A nanobody against a DUF4177 domain-containing protein from Lewinellaceae

The starting design was a 125-residue nanobody whose modelled pose lay against a helical stretch of the target, a DUF4177 domain-containing protein. All structures and binding outcomes here are computed predictions, not measurements. Numbering is sequential along each chain and follows no antibody scheme.

Target sequence: MNLKKYEYKIVEATRKGKWQSEIDVDANEDILIGLGLEGWELIQVSPHVQNNGLTAYLYYLKRELPPEDLV

Starting design: QVQLVESGGGSVQAGGSLRLSCAASGRTSSINYIAWFRQAPGKERENVAVIRLSRDKTYYAESVKGRFTISRDNAKNTVYLQMNSLKPEDTAVYYCAAIVSKVMFTITESSADYWGQGTQVTVSS

Predicted complex (target, then binder):
């Protein structure tokens, strides 16, 4: 039985400013569309409360490894 | 519902250009994104370009950036893909896809709610 191989990436959502939990919706849309164009699939968005009390949001993505292209 | 019809495919020599059209009909006001995908023989369908209709914002895969340009004509409910400096590796069936819902942020094959029939692009060396 052959298993599919995946690679994974975690990306922090862009906030409107250093001292804000609010995400920059337009910037994050741009980032996610760009990741999708490179084959990344969004699996999960997870909040993380940081030591300074602000919330960071993390994007968890996966992509099937591309076929090895040996010459 | 939404219907999409691609046209403009054909054969061209390397270095040439083609312009694909994606004509939309039906409930077109519900479409948030139009994406172009392509599928070469023996390969999986890949996303090559996206337009966000609400702000006319365009996005391109690295493999086509600088060579392909998405545009639209709202009066005709039509999105275009201008393909310049074509290479043999651009040979594929090209599909346009419509994304009506905005459930997930990455646009992949599974994100598309409606598909066109596809148009063949063949680039010979």
């Amino acid at each position: 039985m052959n298993l599919k191989k995946y690679e994974y990436k975690i990306v922090e959502a862009t906030r409107k400013g250093k001292w804000q939990s609010e995400i920059d919706v337009d910037a994050n849309e741009d980032i996610l569309i760009g990741l999708g164009l490179e084959g990344w699939e969004l699996i999960q968005v997870s909040p993380h409360v940081q030591n300074n009390g602000l919330t960071a949001y993390l994007y968890y993505l996966k992509r099937e490894l591309p076929p090895e292209d040996l010459v | 519902q939404v219907q999409l019809v691609e046209s403009g495919g054909g054969s061209v020599q390397a270095g040439g250009s083609l312009r694909l059209s994606c004509a939309a009909s039906g409930r077109t006001s519900s479409i948030n994104y139009i994406a172009w995908f392509r599928q070469a023989p023996g390969k999986e369908r890949e996303n090559v370009a996206v337009i966000r209709l609400s702000r006319d914002k365009t996005y391109y895969a690295e493999s086509v950036k600088g060579r392909f340009t998405i545009s639209r004509d709202n009066a005709k409910n039509t999105v275009y893909l201008q393909m310049n400096s074509l290479k043999p590796e651009d040979t594929a069936v090209y599909y346009c896809a419509a994304i009506v819902s905005k459930v997930m942020f990455t646009i992949t094959e599974s994100s598309a709610d409606y598909w066109g029939q596809g148009t063949q692009v063949t680039v010979s060396s």

The binder's CDR2 faced an acidic patch, where Arg52, Arg55 and Lys57 formed salt bridges with the target's Asp26, Glu29 and Asp30. Binder Tyr33 and Tyr59 hydrogen-bonded to Glu29 and Asp30 respectively, and both packed on the target's Ile33. Binder Asn47, Val50 and Ala61 covered the target's Leu37, while Thr106 in CDR3 reached its Leu32, Gly36 and Leu42. Each new design was made from, and compared with, the best so far, called the reference.

A first look at R55G with I107E: the pair seemed to hurt predicted binding badly. Binder Arg55 had packed and formed a salt bridge with the target's Asp26, and Ile107 had grazed its Ile33 and Gly36. The variant had no reliable pose. Removing a positive charge and adding a negative one probably suited this acidic surface poorly, though the two effects could not be separated.

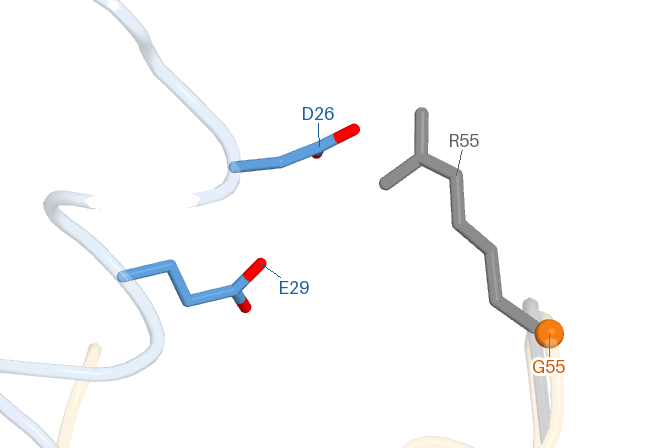
R55G near the target's Asp26 and Glu29, with the old side chain gray, the new one orange and target residues blue. In every panel, a dashed line is a polar contact in that particular model; some don't hold up in repeat predictions, and the text doesn't count them.

Y33R was predicted to destabilize the complex severely. In CDR1, tyrosine had hydrogen-bonded to the target's Glu29 while packing on Glu29 and Ile33. With arginine, no convincing pose emerged. A positive charge might seem a natural partner for glutamate, but it apparently could not replace a broad ring with a well-placed hydroxyl.

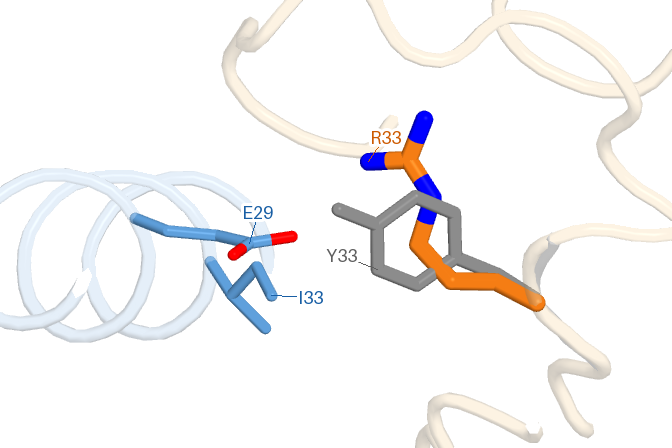
Y33R laid onto the earlier design's pose, beside the target's Glu29 and Ile33.

The short version for Y59F with T108S: worse predicted binding. Binder Tyr59 lost the hydroxyl that had bonded to the target's Asp30, and Thr108, which had only brushed the target's Trp40, lost a methyl group. The variant could not be placed with confidence. The missing hydrogen bond was the more obvious suspect.

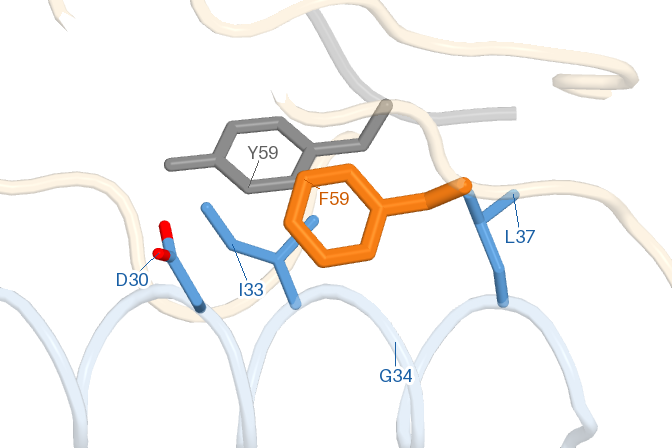
Y59F with the target's Asp30, Ile33, Gly34 and Leu37.

For the F105Y and I107Y variant, predicted affinity fell below the reference. Both CDR3 residues had made light, nonpolar contacts, Phe105 with the target's Leu32, Ile33 and Leu42, and Ile107 with its Ile33 and Gly36. No dependable pose remained. Tyrosine added a polar group at both positions and considerable bulk at 107, either of which might have disturbed the fit.

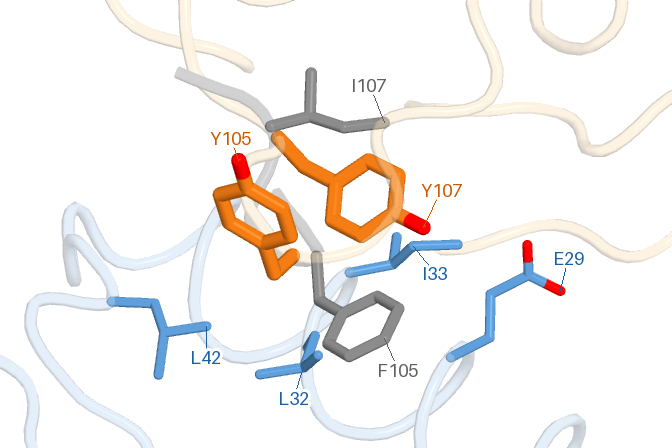
I107Y and F105Y with the target's Glu29, Leu32, Ile33 and Leu42.

The design carrying Y59L and T106I fell far short of the reference in predicted binding. Leucine removed the ring and hydroxyl that had met the target's Asp30 and Ile33. Isoleucine replaced a threonine that had packed on the target's Leu32 and Gly36 and hydrogen-bonded to the backbone of Leu42. Neither new side chain could hydrogen-bond, which may explain the lack of a credible pose.

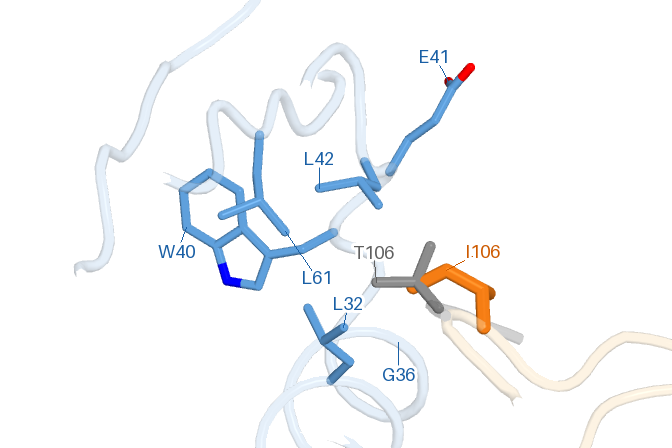
T106I among the target's Leu32, Gly36, Trp40, Glu41, Leu42 and Leu61.

On a quick pass, F105Y alone seemed neutral for predicted binding, and the reference stayed. Tyrosine still grazed the target's Leu32 and Leu42, losing only a faint touch on Ile33. This tolerance pointed to I107Y, alone or in combination, as the trouble in the earlier pair.

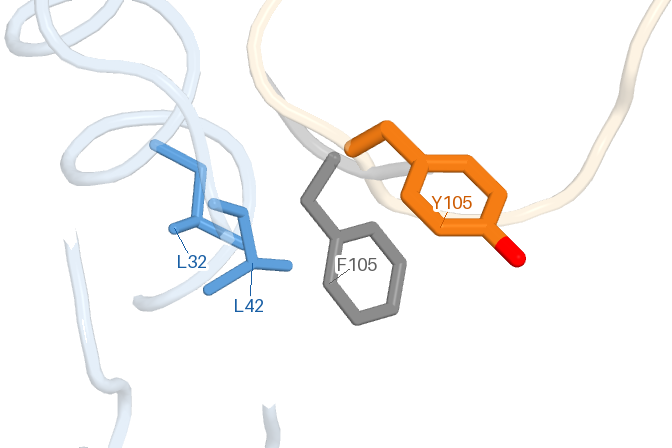
F105Y beside the target's Leu32 and Leu42.

Together, Y59G and F105D greatly destabilized the modelled complex. Glycine removed the whole side chain that had engaged the target's Asp30 and Ile33, while aspartate put a negative charge where phenylalanine had skimmed nonpolar residues. Either could plausibly have cost the design a trustworthy pose.

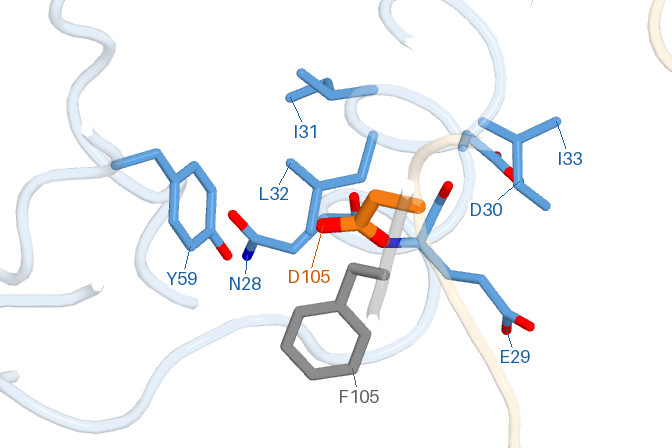
F105D laid onto the earlier design's pose, near target residues including Glu29, Leu32 and Ile33.

For Y59F by itself, the short version was that predicted binding weakened. Phenylalanine kept the ring that had packed on the target's Asp30 and Ile33, yet the pose became uncertain. Since only the hydroxyl had gone, its bond to Asp30 appeared important, and T108S was not needed to explain the earlier decline.

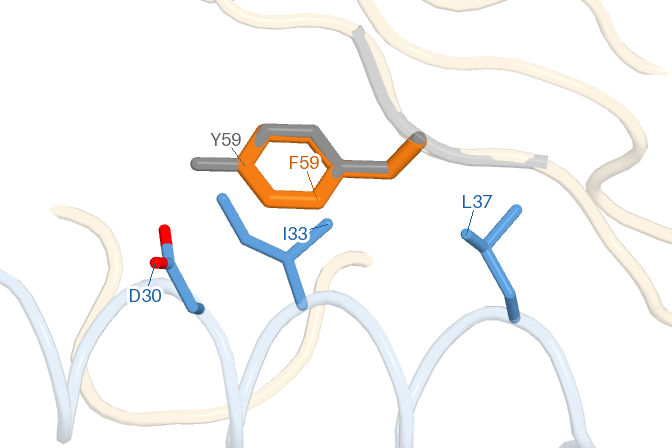
Y59F laid onto the earlier design's pose, beside the target's Asp30, Ile33 and Leu37.

With F105I, predicted affinity rose, and this design became the reference. Isoleucine itself only grazed the target's Leu32 and Ile33 and no longer reached Leu42. Around it, however, binder Met104 gained packing on the target's Glu29, Ile107 on Ile33, and Thr108 on Glu41. In exchange, binder Arg52 lost its bridge to Asp26 and its packing on Glu29, and Ala61 left Leu37. The smaller, branched side chain may have let CDR3 settle closer.

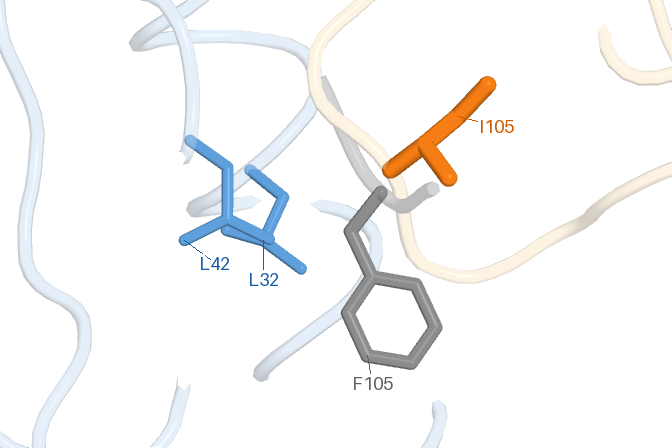
F105I beside the target's Leu32 and Leu42.

A binder bearing Y59W and I107M was predicted to bind far more weakly than the new reference, and gave no reliable pose. Tryptophan offered a larger ring but lacked the hydroxyl that had met the target's Asp30. Methionine replaced a compact side chain on the target's Ile33 with a longer, flexible one. The result fitted a need for tyrosine at 59, although methionine may have contributed.

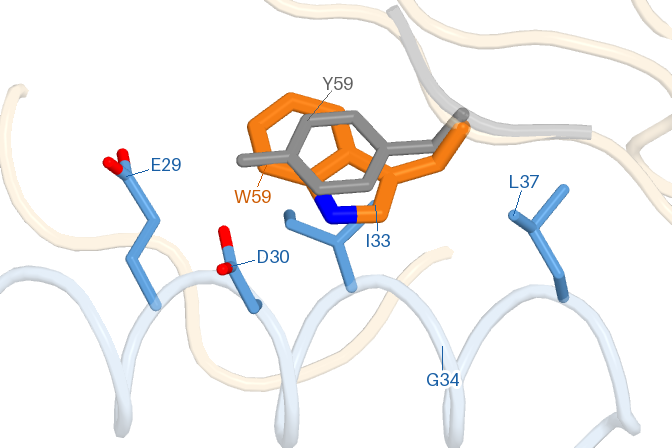
Y59W laid onto the earlier design's pose, near target residues including Asp30, Ile33 and Leu37.

At a glance, I107V seemed to make no difference to predicted binding, and it was not kept. Valine packed on the target's Ile33 as isoleucine had. Binder Arg52 regained packing on Glu29 while Thr108 lost it on Glu41. A small, branched hydrophobic residue appeared sufficient here.

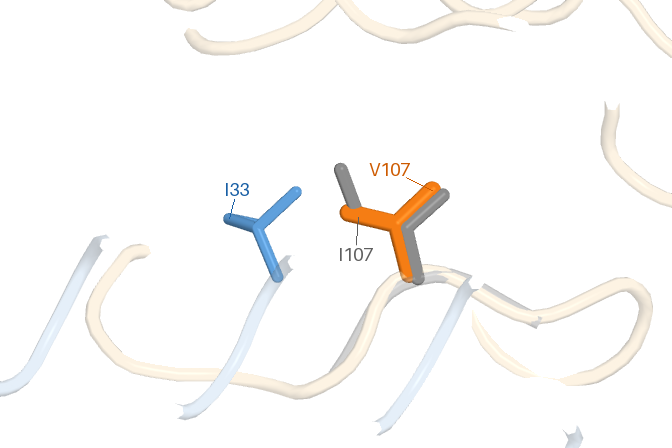
I107V against the target's Ile33.

Y33H with I105K left the modelled complex less stable. Histidine only brushed the target's Glu29 and Ile33, without tyrosine's hydrogen bond, and lysine lightly touched its Leu32 and Leu42. Binder Arg52 recovered contacts with Asp26 and Glu29, but Met104, Thr106 and Ile107 lost packing on Glu29, Leu42 and Ile33 respectively. Both CDR1 and CDR3 seemed to loosen, so neither mutation could be singled out.

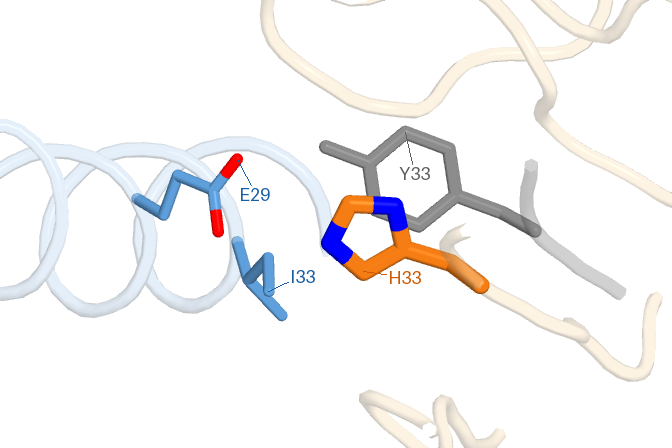
Y33H beside the target's Glu29 and Ile33.

In brief, I34M with M104L was predicted to improve binding, and the pair entered the reference. Binder position 34 had no steady target contact before or after. Leu104 packed on the target's Asn28, Glu29 and Leu32, just as methionine had, while binder Arg52 and Arg55 gained packing on Glu29 and Asp26 respectively. A less flexible side chain at 104 or altered packing within the nanobody might have helped, but the contacts did not settle which.

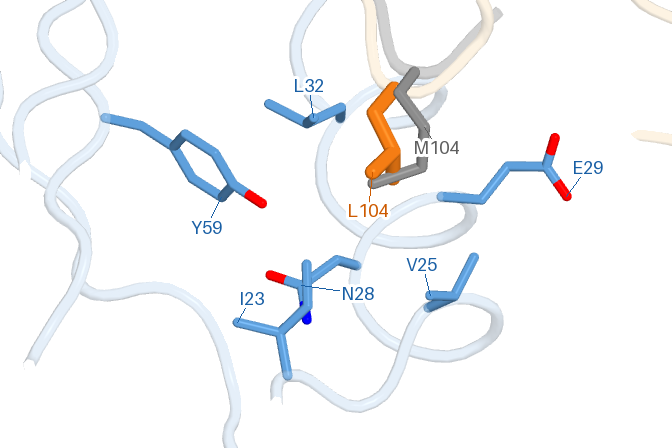
M104L among target residues including Asn28, Glu29 and Leu32.

For the T108V and A112V variant, computed affinity rose, making it the reference. Thr108 had by then only skimmed the target's Gly36, Trp40 and Glu41, whereas valine packed on Gly36, Gly39 and Glu41. Glycines leave backbone exposed, and swapping a hydroxyl for a methyl may have suited that shallow surface. Binder position 112 made no steady contact either way, but an indirect contribution remained possible.

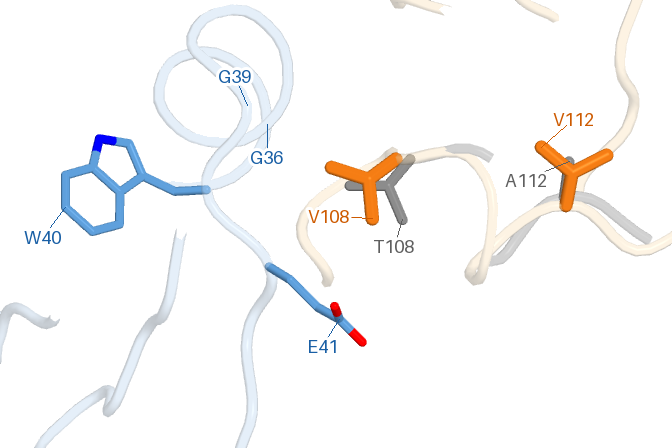
T108V and A112V, with the target's Gly36, Gly39, Trp40 and Glu41.

The design with R52K and V103R roughly matched the reference in predicted binding and was set aside. Lys52 preserved arginine's packing and salt bridge with the target's Glu29. Arg103 formed bridges to Asp26 and Glu29 where valine had made no steady contact. However, binder Ile107 lost its packing on Ile33, and Val108 on Gly39, which may have cancelled any benefit of the added charge.

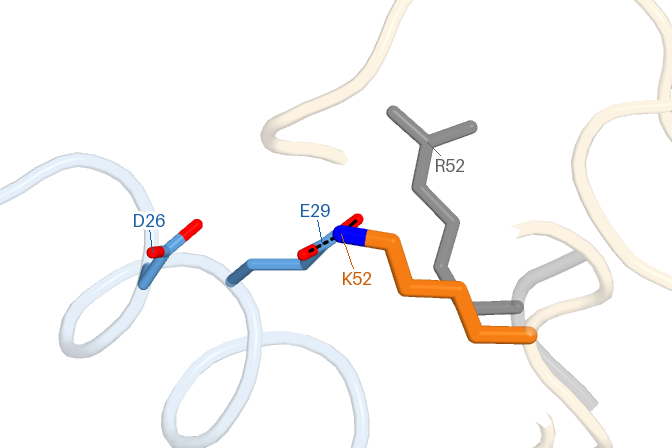
R52K near the target's Asp26 and Glu29.

A quick pass on R55K suggested little change in predicted binding, so arginine stayed. In the reference, Arg55 packed on the target's Asp26 and bridged to Asp26, Glu29 and Asp30. Lysine kept only the bridges to Asp26 and Glu29. Positive charge seemed to matter more here than the exact side chain.

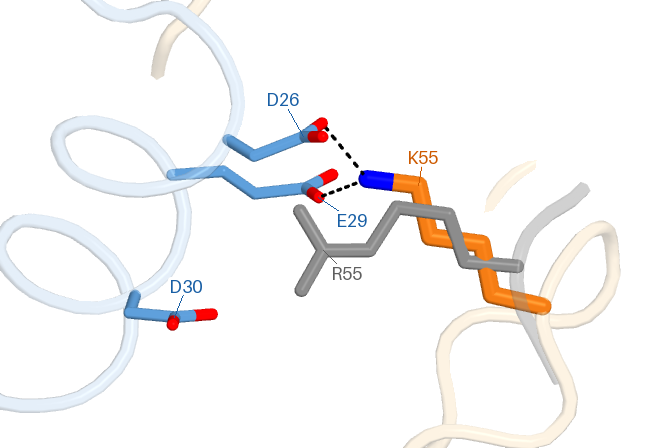
R55K facing the target's Asp26, Glu29 and Asp30.

Combining Y33L and V108K sharply destabilized the predicted complex. Leucine lost tyrosine's contacts with the target's Glu29 and hardly reached Ile33. Lysine formed a salt bridge with the target's Glu41 but gave up valine's packing on Gly36 and Gly39. Binder Ser110 lost its hydrogen bond to Glu41, and Arg55 its bridge to Glu29. New contacts from binder Arg52 to Asp26 and Asp30, and from Val103 to Glu29, evidently did not compensate.

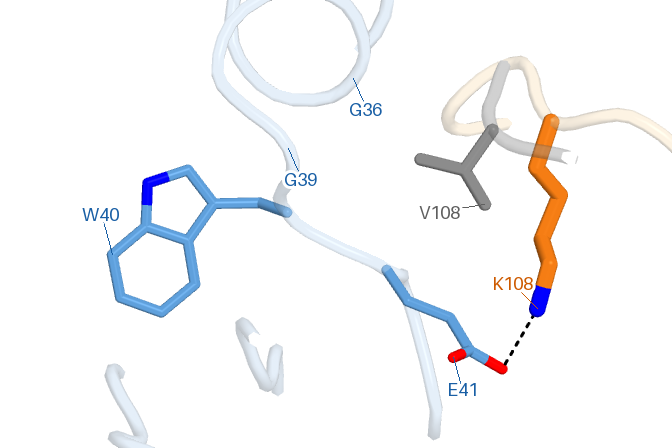
V108K with the target's Gly36, Gly39, Trp40 and Glu41.

The best design overall carried I34M, M104L, F105I, T108V and A112V. It was predicted to bind far better than the start, with moderate confidence in its modelled interface.

Final design: QVQLVESGGGSVQAGGSLRLSCAASGRTSSINYMAWFRQAPGKERENVAVIRLSRDKTYYAESVKGRFTISRDNAKNTVYLQMNSLKPEDTAVYYCAAIVSKVLITIVESSVDYWGQGTQVTVSS

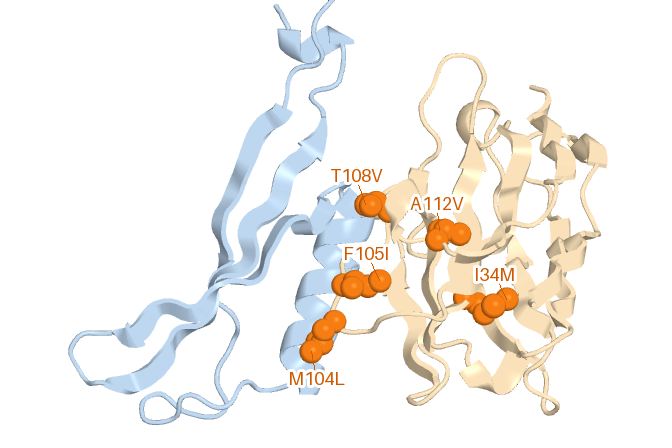
The whole final complex, with the target pale blue, the binder pale orange and side chains that differ from the start as orange spheres.

The predictions favored keeping binder Tyr33 and Tyr59, each pairing a hydrogen bond to a target carboxylate with packing on the target's Ile33. Every design that replaced either fared worse, though usually alongside another mutation. They also favored positive residues at 52, 55 and 57 facing the target's Asp26, Glu29 and Asp30, with lysine tolerated at 52 and 55. Binder Asn47 and Val50 remained on the target's Leu37 but were never varied.

In CDR3, the models favored compact aliphatic side chains: leucine at 104, isoleucine at 105, isoleucine or valine at 107, and valine at 108. These surrounded Thr106, which finally hydrogen-bonded to the backbone of the target's Trp40 and Leu42, while binder Ser110 bonded to its Glu41. The predictions argued against losing either tyrosine and, more tentatively, against replacing Thr106, placing charge at 105 or 107, adding bulk at 107, or trading close packing for extra salt bridges.